How does a nanobody grip a protein surface built largely from loops? This site on a thiol peroxidase from the Terrabacteria group mixes oily side chains, charged groups and backbone, and any polar atom buried there needs a partner to replace the water it loses.

Target sequence: MSERTVAFRDTQLRVLGDALQPGDKAPEVELATGFLTKSKLLADTAGKIRLVSVVPSIDTSVCDAQTRRMNQEAANLGERVVVVTVSVDLPMAQKRWCGAAGVEHVLMLSDYLNLDFGKAYGTAVPDLGAEQRSIFVIDADDVIRYVEYVPGIGQHPNYDAALAAVRALL

Starting nanobody: QVQLQESGGGLVQPGGSLRLSCAASGSIGSDVVMGWYRQAPGKQREPVAISITEDETEYAEPVKGRFTISRDNAQNKVYLQMNSLKPEDTAVYYCWLIFVNRRGHSWGQGTQVTVSS

Here is the predicted structure of the unmutated complex.
Amino acid sequence: MSERTVAFRDTQLRVLGDALQPGDKAPEVELATGFLTKSKLLADTAGKIRLVSVVPSIDTSVCDAQTRRMNQEAANLGERVVVVTVSVDLPMAQKRWCGAAGVEHVLMLSDYLNLDFGKAYGTAVPDLGAEQRSIFVIDADDVIRYVEYVPGIGQHPNYDAALAAVRALL
Amino acid sequence: QVQLQESGGGLVQPGGSLRLSCAASGSIGSDVVMGWYRQAPGKQREPVAISITEDETEYAEPVKGRFTISRDNAQNKVYLQMNSLKPEDTAVYYCWLIFVNRRGHSWGQGTQVTVSS
Repeated sequence: MSERTVAFRDTQLRVLGDALQPGDKAPEVELATGFLTKSKLLADTAGKIRLVSVVPSIDTSVCDAQTRRMNQEAANLGERVVVVTVSVDLPMAQKRWCGAAGVEHVLMLSDYLNLDFGKAYGTAVPDLGAEQRSIFVIDADDVIRYVEYVPGIGQHPNYDAALAAVRALL
Repeated sequence: QVQLQESGGGLVQPGGSLRLSCAASGSIGSDVVMGWYRQAPGKQREPVAISITEDETEYAEPVKGRFTISRDNAQNKVYLQMNSLKPEDTAVYYCWLIFVNRRGHSWGQGTQVTVSS
């Protein structure tokens, strides 16, 4: 089994789990929408194309820019697409950030407690207690159609490639 | 870095009461969220009560009206007053703390609460 890593500053950090590929069946996970509430990633978005934006922490500059970009794009992608942001931030922190930033068009899901998304989607970075920056496009049949694991924590994803994959499904 | 130590668990009859206490060691300041989780045998750990500030609290639906969380920031302690206990409350109760800036969280070792007739 190959060891997966992500660059952080001058080091390479271990990323747990197997990398997913286009054509894989997307794993179902439950993620927090509030302290006491949860949502199923696939069942609660059934019939939609899911653009899943994974950020290490919502309150850093690159994570902020990624989420704002996805929020802007969500407004233009139409009702067949749901845009989801996943991070390990507390649901309350995600809610406060969204309010302060005026972000209203993305579904914020928290992986804070058990890293269930991180384990299933191969994004968990235990040395940071966070997710590797990544993007997944999951079609209405729960099949992964696009995936990017960003090789450095501070790097931006390829937004244009991800959006092209979404539009190809419309 | 922050160590959490629970106390106050034990065996109690249905309808009884217990008070859990958790002491945090180290320098934590006031910018922390503290709370209690529990884990019954064979189940996932679930939230019970959370203290966002000394005045702002949230409770899981099964414990509303029966449990009260409180905290003493000066002593770095959080408490869970558990009244009208039911057999369904039997679990290991974990103290939990996370810094508001999300730079880490800590779990206690857990304290067993057993509600048995």

All structures and binding changes here are computed predictions, not laboratory measurements. Residues are numbered sequentially along each chain, not by an antibody scheme. Every substitution is made in the binder, on the current lead (the best design so far).

## Design 1: Val33

Val33 in CDR1 grazes target Met92. Is binding preserved, improved or reduced with isoleucine in its place?

Result: Reduced, in the prediction, and the starting nanobody remains the lead. The variant cannot be placed confidently on the target, perhaps because the extra carbon lacks room.

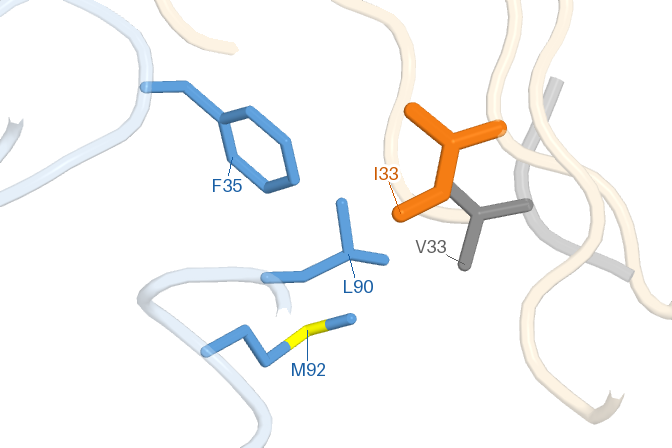
Isoleucine (orange) in place of Val33 (gray), with target Phe35, Leu90 and Met92 (blue). The close-ups each come from a single predicted structure, whose polar contacts are dashed; a bond that most other predictions lack is treated as absent in the text.

## Design 2: Tyr59 and Asn101

Consider serine in place of Tyr59 (CDR2), which brushes target Leu36, plus aspartate in place of Asn101 (CDR3), which has no stable contact. Does the pair raise, lower or preserve binding?

Result: It raises predicted binding, and this becomes the current lead. Both positions keep their marginal roles, but binder Arg102 gains a hydrogen bond to the backbone of target Gly129. The benefit may be indirect, and neither substitution can be credited alone.

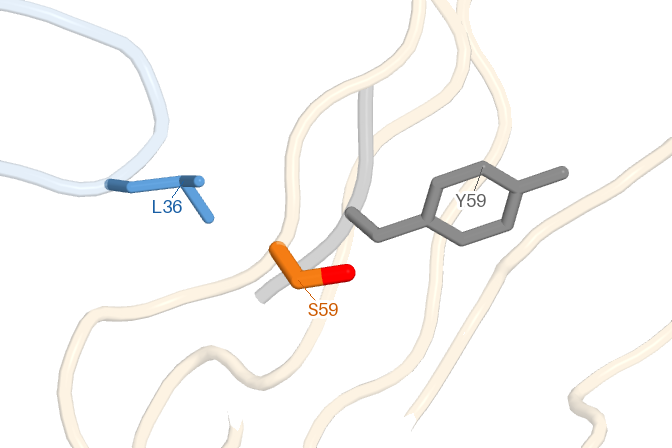
Serine in place of Tyr59, with target Leu36.

## Design 3: His105

His105 in CDR3 rests against target Leu113. True or false: glutamine in its place weakens binding.

Result: False, predicted binding strengthens, and the substitution is kept. Gln105 hydrogen-bonds to the backbone of target Leu113, which its flexible amide probably reaches more easily than a ring can.

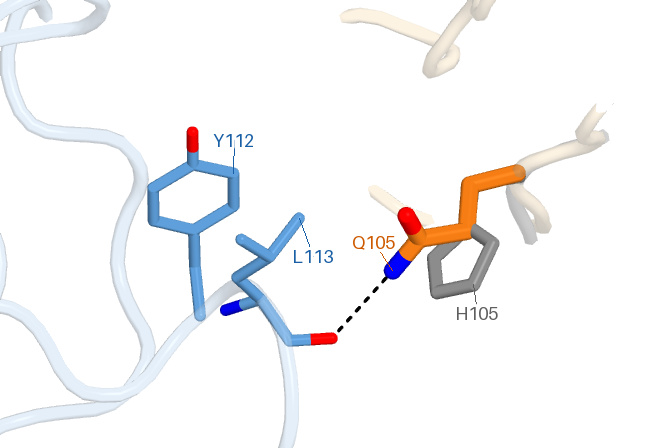
Glutamine in place of His105, with target Tyr112 and Leu113.

## Design 4: Gly104

Gly104 in CDR3 makes no lasting target contact. Does binding survive intact with proline in its place?

Result: No, it is predicted to weaken, so glycine stays. Proline makes no lasting contact either, but its ring may restrict a loop shape that glycine allows.

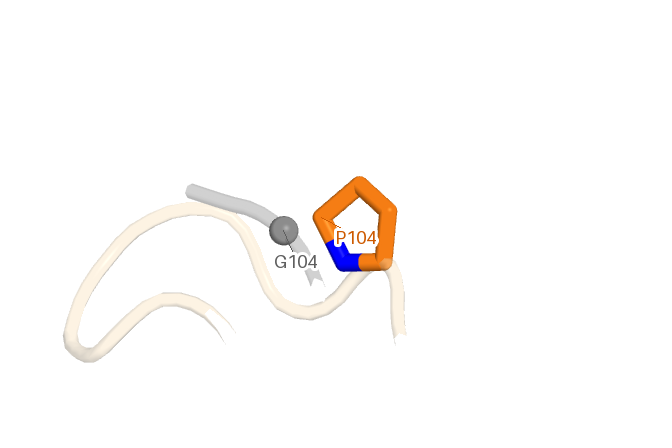
Proline in place of Gly104.

## Design 5: Val100

Val100 in CDR3 lies against target Met92. Is binding enhanced by isoleucine in its place?

Result: No, modelled binding is essentially unaltered, and the lead stands. Isoleucine meets the same methionine, apparently gaining nothing from its extra carbon.

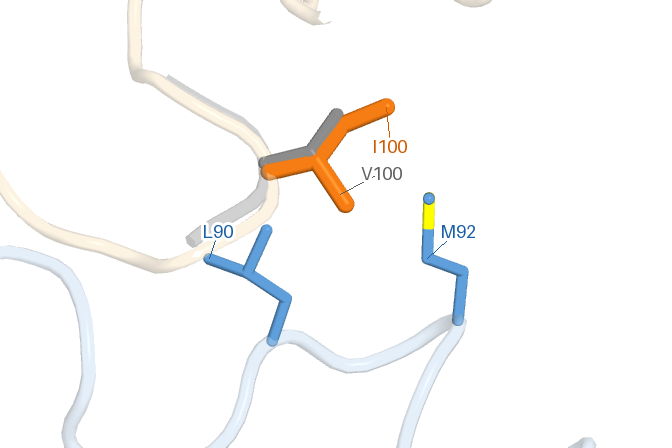
Isoleucine in place of Val100, with target Leu90 and Met92.

## Design 6: Arg102

Arg102 in CDR3 hydrogen-bonds to the target backbone at Val88 and Gly129 and leans on target Val88 and Leu90. Before isoleucine in its place goes on an order sheet, does it hurt binding?

Result: Yes, predicted binding suffers, and arginine stays. The isoleucine side chain cannot form hydrogen bonds and holds no steady contact. Binder Arg103 takes over at target Val88, evidently without making up the loss.

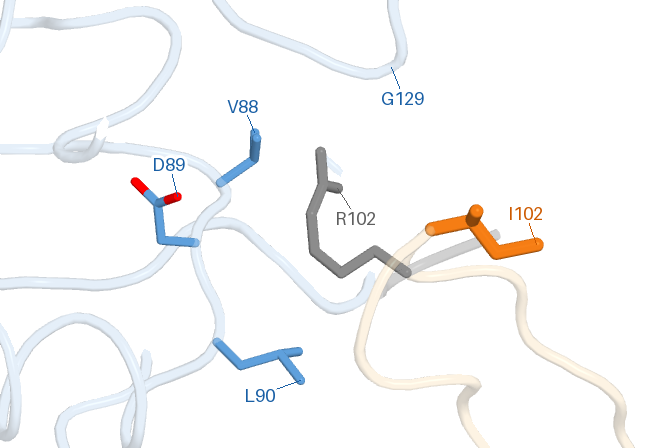
Isoleucine in place of Arg102, with target Val88, Asp89, Leu90 and Gly129.

## Design 7: Trp96

Trp96 in CDR3 touches target Phe35, Tyr112 and Leu113. Is binding preserved, improved or reduced with methionine in its place?

Result: Greatly reduced, by prediction, so the lead is unchanged. Met96 has no stable contact and the binder shifts, loosening its Ile52, Ile98 and Arg102 contacts while gaining others through framework Tyr37 and Gln44. A slender chain probably cannot replace the broad indole ring.

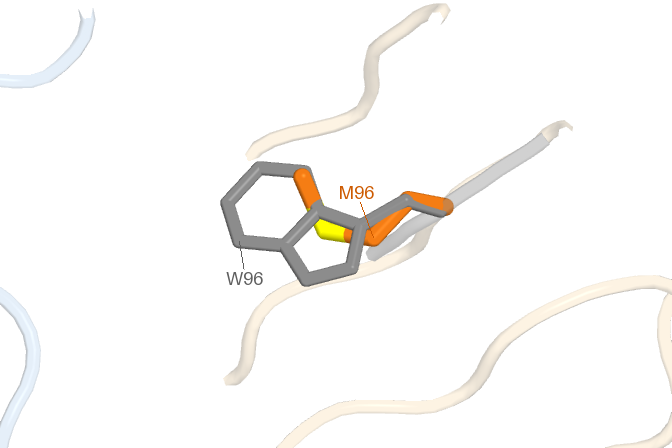
Methionine in place of Trp96, with the two binders superposed.

## Design 8: Ile52

Consider threonine in place of Ile52, a CDR2 residue that sits against target Phe35. Does it raise, lower or preserve binding?

Result: It preserves predicted binding and is not adopted. Thr52 touches target Phe35 and Met92, suggesting that a smaller branched side chain suffices.

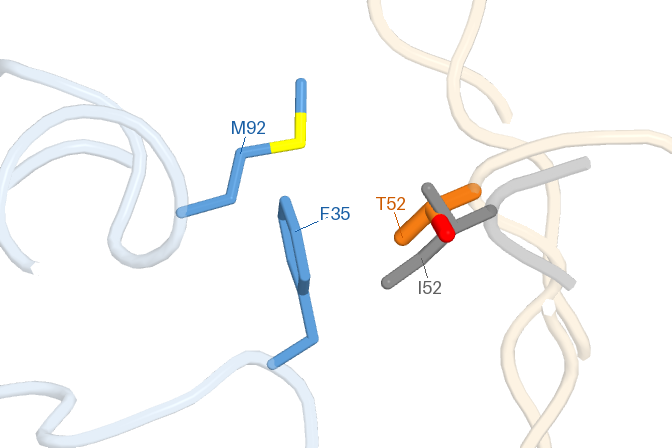
Threonine in place of Ile52, with target Phe35 and Met92.

## Design 9: Arg102

Arg102 bridges the backbones of target Val88 and Gly129. True or false: asparagine in its place weakens binding.

Result: True, computed binding weakens, and arginine remains. Asn102 keeps the bond to target Val88 and contact with Leu90, and binder Gln105 gains a bond to the backbone of target Tyr112. The Gly129 bond disappears, however, probably because asparagine is too short to span both partners.

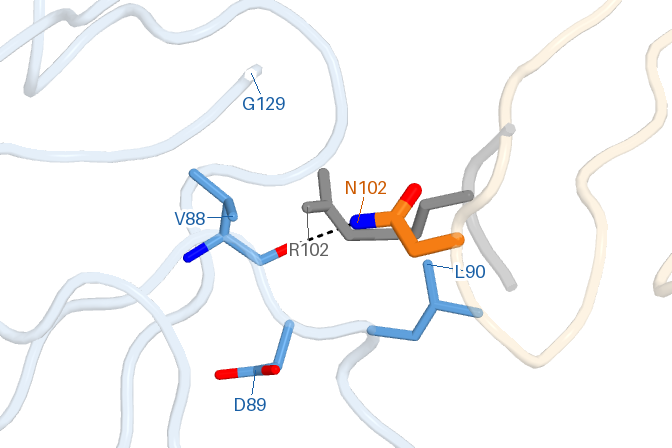
Asparagine in place of Arg102, with target Val88, Asp89, Leu90 and Gly129.

## Design 10: Thr53

Thr53 in CDR2 has no consistent contact with the target. Does binding survive intact with isoleucine in its place?

Result: No, predicted binding falls sharply, and the design is dropped. Ile53 has no consistent contact either, so the contacts leave this loss unexplained.

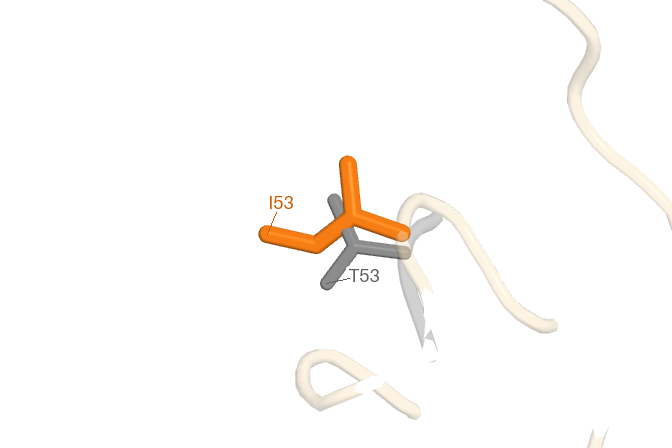
Isoleucine in place of Thr53.

## Design 11: Val33

In the current lead, Val33 nestles against target Phe35 and Met92. Is binding enhanced by alanine in its place?

Result: No, modelled binding is greatly diminished, and valine stays. Ala33 only skims target Leu90. Binder Ile50 and Glu58 lose target Leu36, and binder Ile98 loses target Tyr112, which bonds to framework Tyr37. Since isoleucine also fares worse, this position seems to need valine's size.

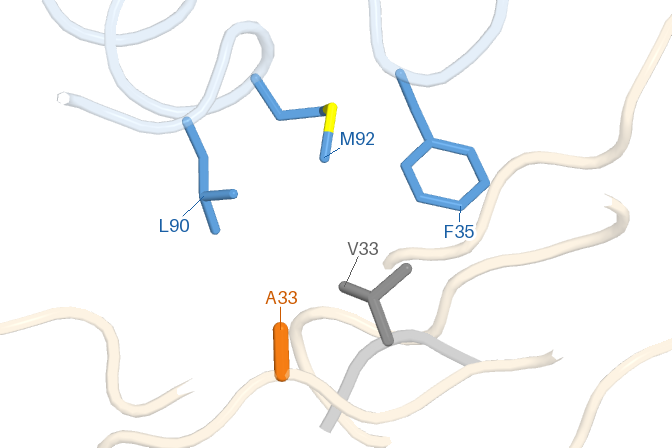
Alanine in place of Val33, with target Phe35, Leu90 and Met92.

## Design 12: Ile98

Ile98 in CDR3 presses on target Leu90 and Tyr112. If you ordered serine in its place, would binding be hurt?

Result: Yes, binding is expected to suffer, so isoleucine stays. Ser98 still touches target Leu90, but the binder shifts. Despite new contacts elsewhere, its Trp96 loses target Leu113 and its Arg102 loses target Val88. Isoleucine's nonpolar bulk may keep CDR3 seated.

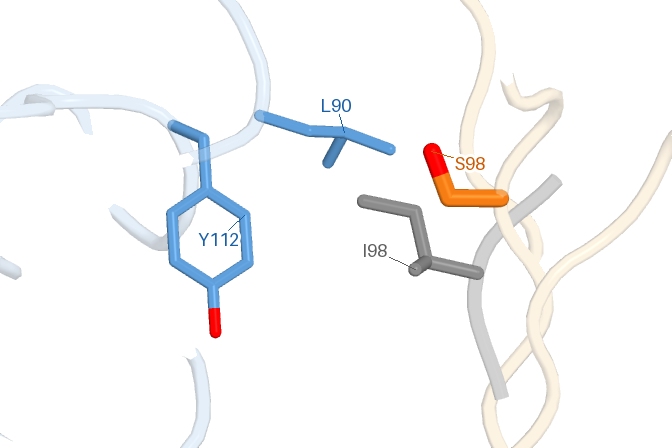
Serine in place of Ile98, with target Leu90 and Tyr112.

## Design 13: Arg102

Arg102 offers a positively charged group to the target backbone at Val88 and Gly129. Is binding preserved, improved or reduced with lysine in its place?

Result: Reduced, as modelled, and the lead stands. Lys102 touches target Val88 but makes neither hydrogen bond. Charge alone seems insufficient: arginine's flat guanidinium spreads its donors more widely than lysine's single amine.

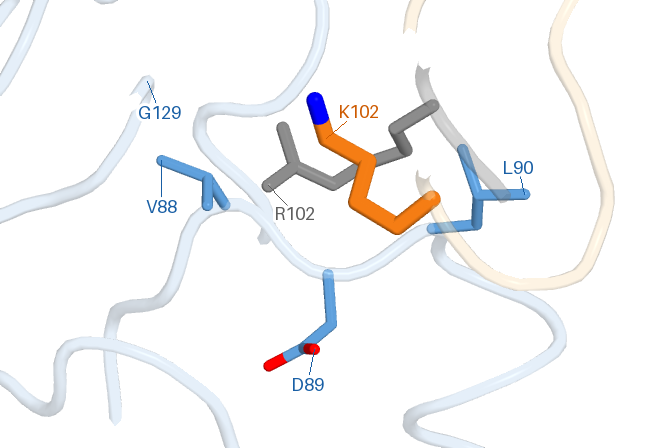
Lysine in place of Arg102, with target Val88, Asp89, Leu90 and Gly129.

## Design 14: Ile50 and Phe99

Consider arginine in place of Ile50 (CDR2), which contacts target Phe35 and Leu36, plus tyrosine in place of Phe99 (CDR3), which grazes target Leu90. Does the pair raise, lower or preserve binding?

Result: It lowers predicted binding severely, and neither substitution is kept. No reliable bound arrangement emerges. A long, charged side chain against two oily residues is a plausible cause, but the two effects cannot be separated.

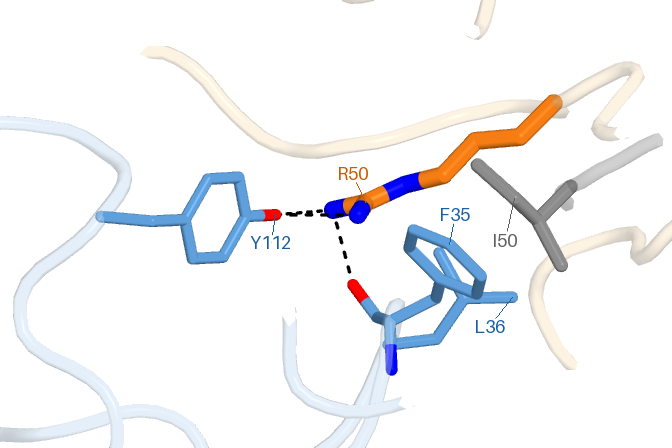
Arginine in place of Ile50, with target Phe35, Leu36 and Tyr112.

## Design 15: Trp96

Trp96 spans target Phe35, Tyr112 and Leu113. True or false: aspartate in its place weakens binding.

Result: True, predicted binding becomes far weaker, and tryptophan stays. The variant finds no dependable placement, probably because a small, charged carboxylate covers little of this hydrophobic patch and is costly to strip of water.

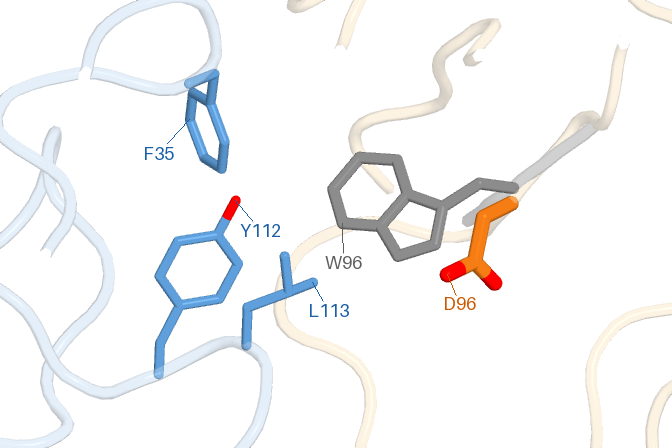
Aspartate in place of Trp96, superposed on the lead, with target Phe35, Tyr112 and Leu113.

## Design 16: Val100

Val100 meets target Met92. Does binding survive intact with threonine in its place?

Result: Yes, predicted binding is about the same, and the lead keeps valine. Thr100 retains the contact, suggesting that a branched shape serves with or without a hydroxyl.

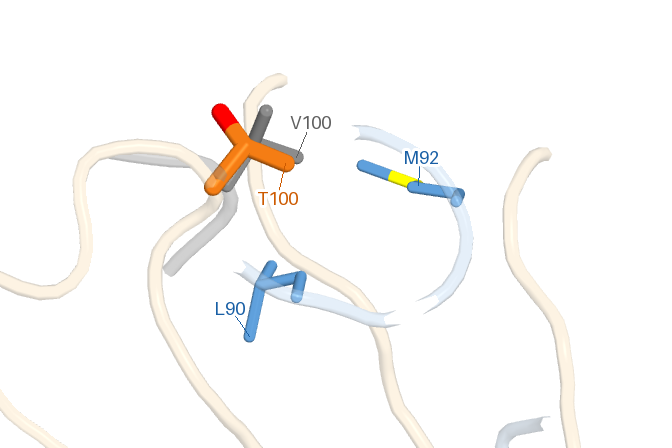
Threonine in place of Val100, with target Leu90 and Met92.

## Design 17: Trp96

Trp96 lies among target Phe35, Tyr112 and Leu113. Before ordering leucine in its place, would you expect it to hurt binding?

Result: Yes, predicted binding suffers heavily, and tryptophan remains. Leu96 makes no lasting contact, binder Ile98 loses target Tyr112, and binder Arg102 loses target Val88. As with methionine, hydrophobicity without the ring's reach appears inadequate.

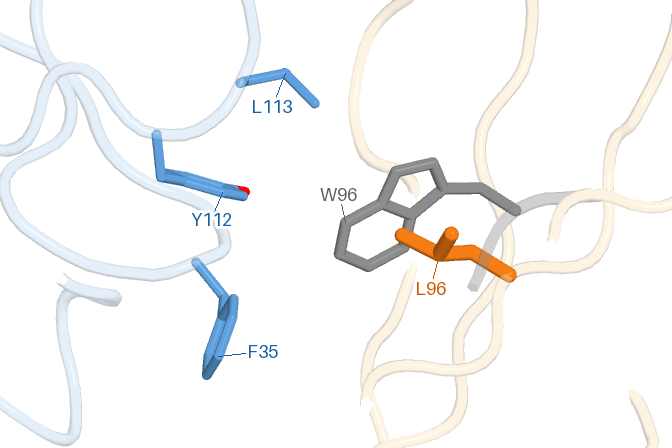
Leucine in place of Trp96, with target Phe35, Tyr112 and Leu113.

## Design 18: Ile50

Ile50 rests on target Phe35 and Leu36. Is binding enhanced by valine in its place?

Result: Yes, predicted binding is enhanced, and this becomes the current lead. Val50 touches the same two residues, so the contacts do not explain the gain, though the smaller side chain may fit more easily.

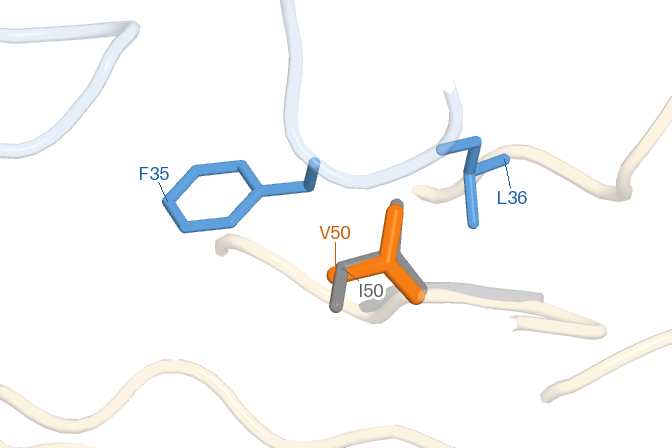
Valine in place of Ile50, with target Phe35 and Leu36.

## What the predictions favor

Design 18 is the best overall, carrying Val50, Ser59, Asp101 and Gln105. Its predicted binding is far better than the starting nanobody's, with moderate confidence in the modelled interface.

Final sequence: QVQLQESGGGLVQPGGSLRLSCAASGSIGSDVVMGWYRQAPGKQREPVAVSITEDETESAEPVKGRFTISRDNAQNKVYLQMNSLKPEDTAVYYCWLIFVDRRGQSWGQGTQVTVSS

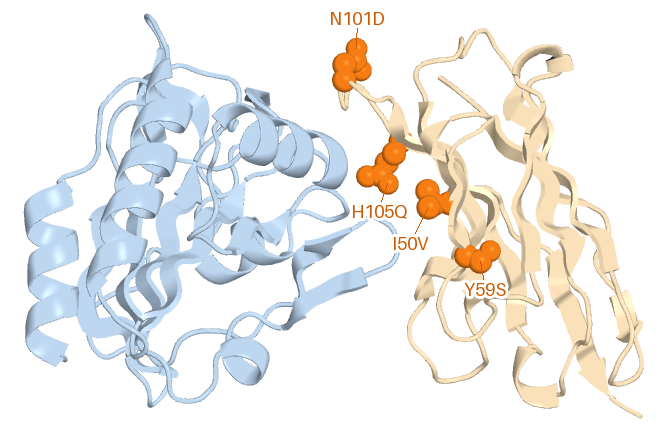
The final complex, with the target pale blue, the binder pale orange and the substituted side chains as orange spheres.

The predictions favor a closely fitted hydrophobic surface. On the binder, that means a broad aromatic ring at 96 against target Phe35, Tyr112 and Leu113, nonpolar bulk at 98 against target Tyr112, and valines at 33 and 50 against target Phe35 and, respectively, Met92 and Leu36. They also favor side chains that hydrogen-bond to the target's backbone: arginine at 102 for Val88 and Gly129, and glutamine at 105 for Leu113. Binder positions 52 and 100 are more forgiving, and both accept threonine.

The predictions argue against shrinking binder Trp96 or Ile98, resizing Val33, replacing Arg102 even with lysine and, less certainly, placing a charge at 50. They also disfavor proline at 104 and isoleucine at 53, although neither position steadily touches the target.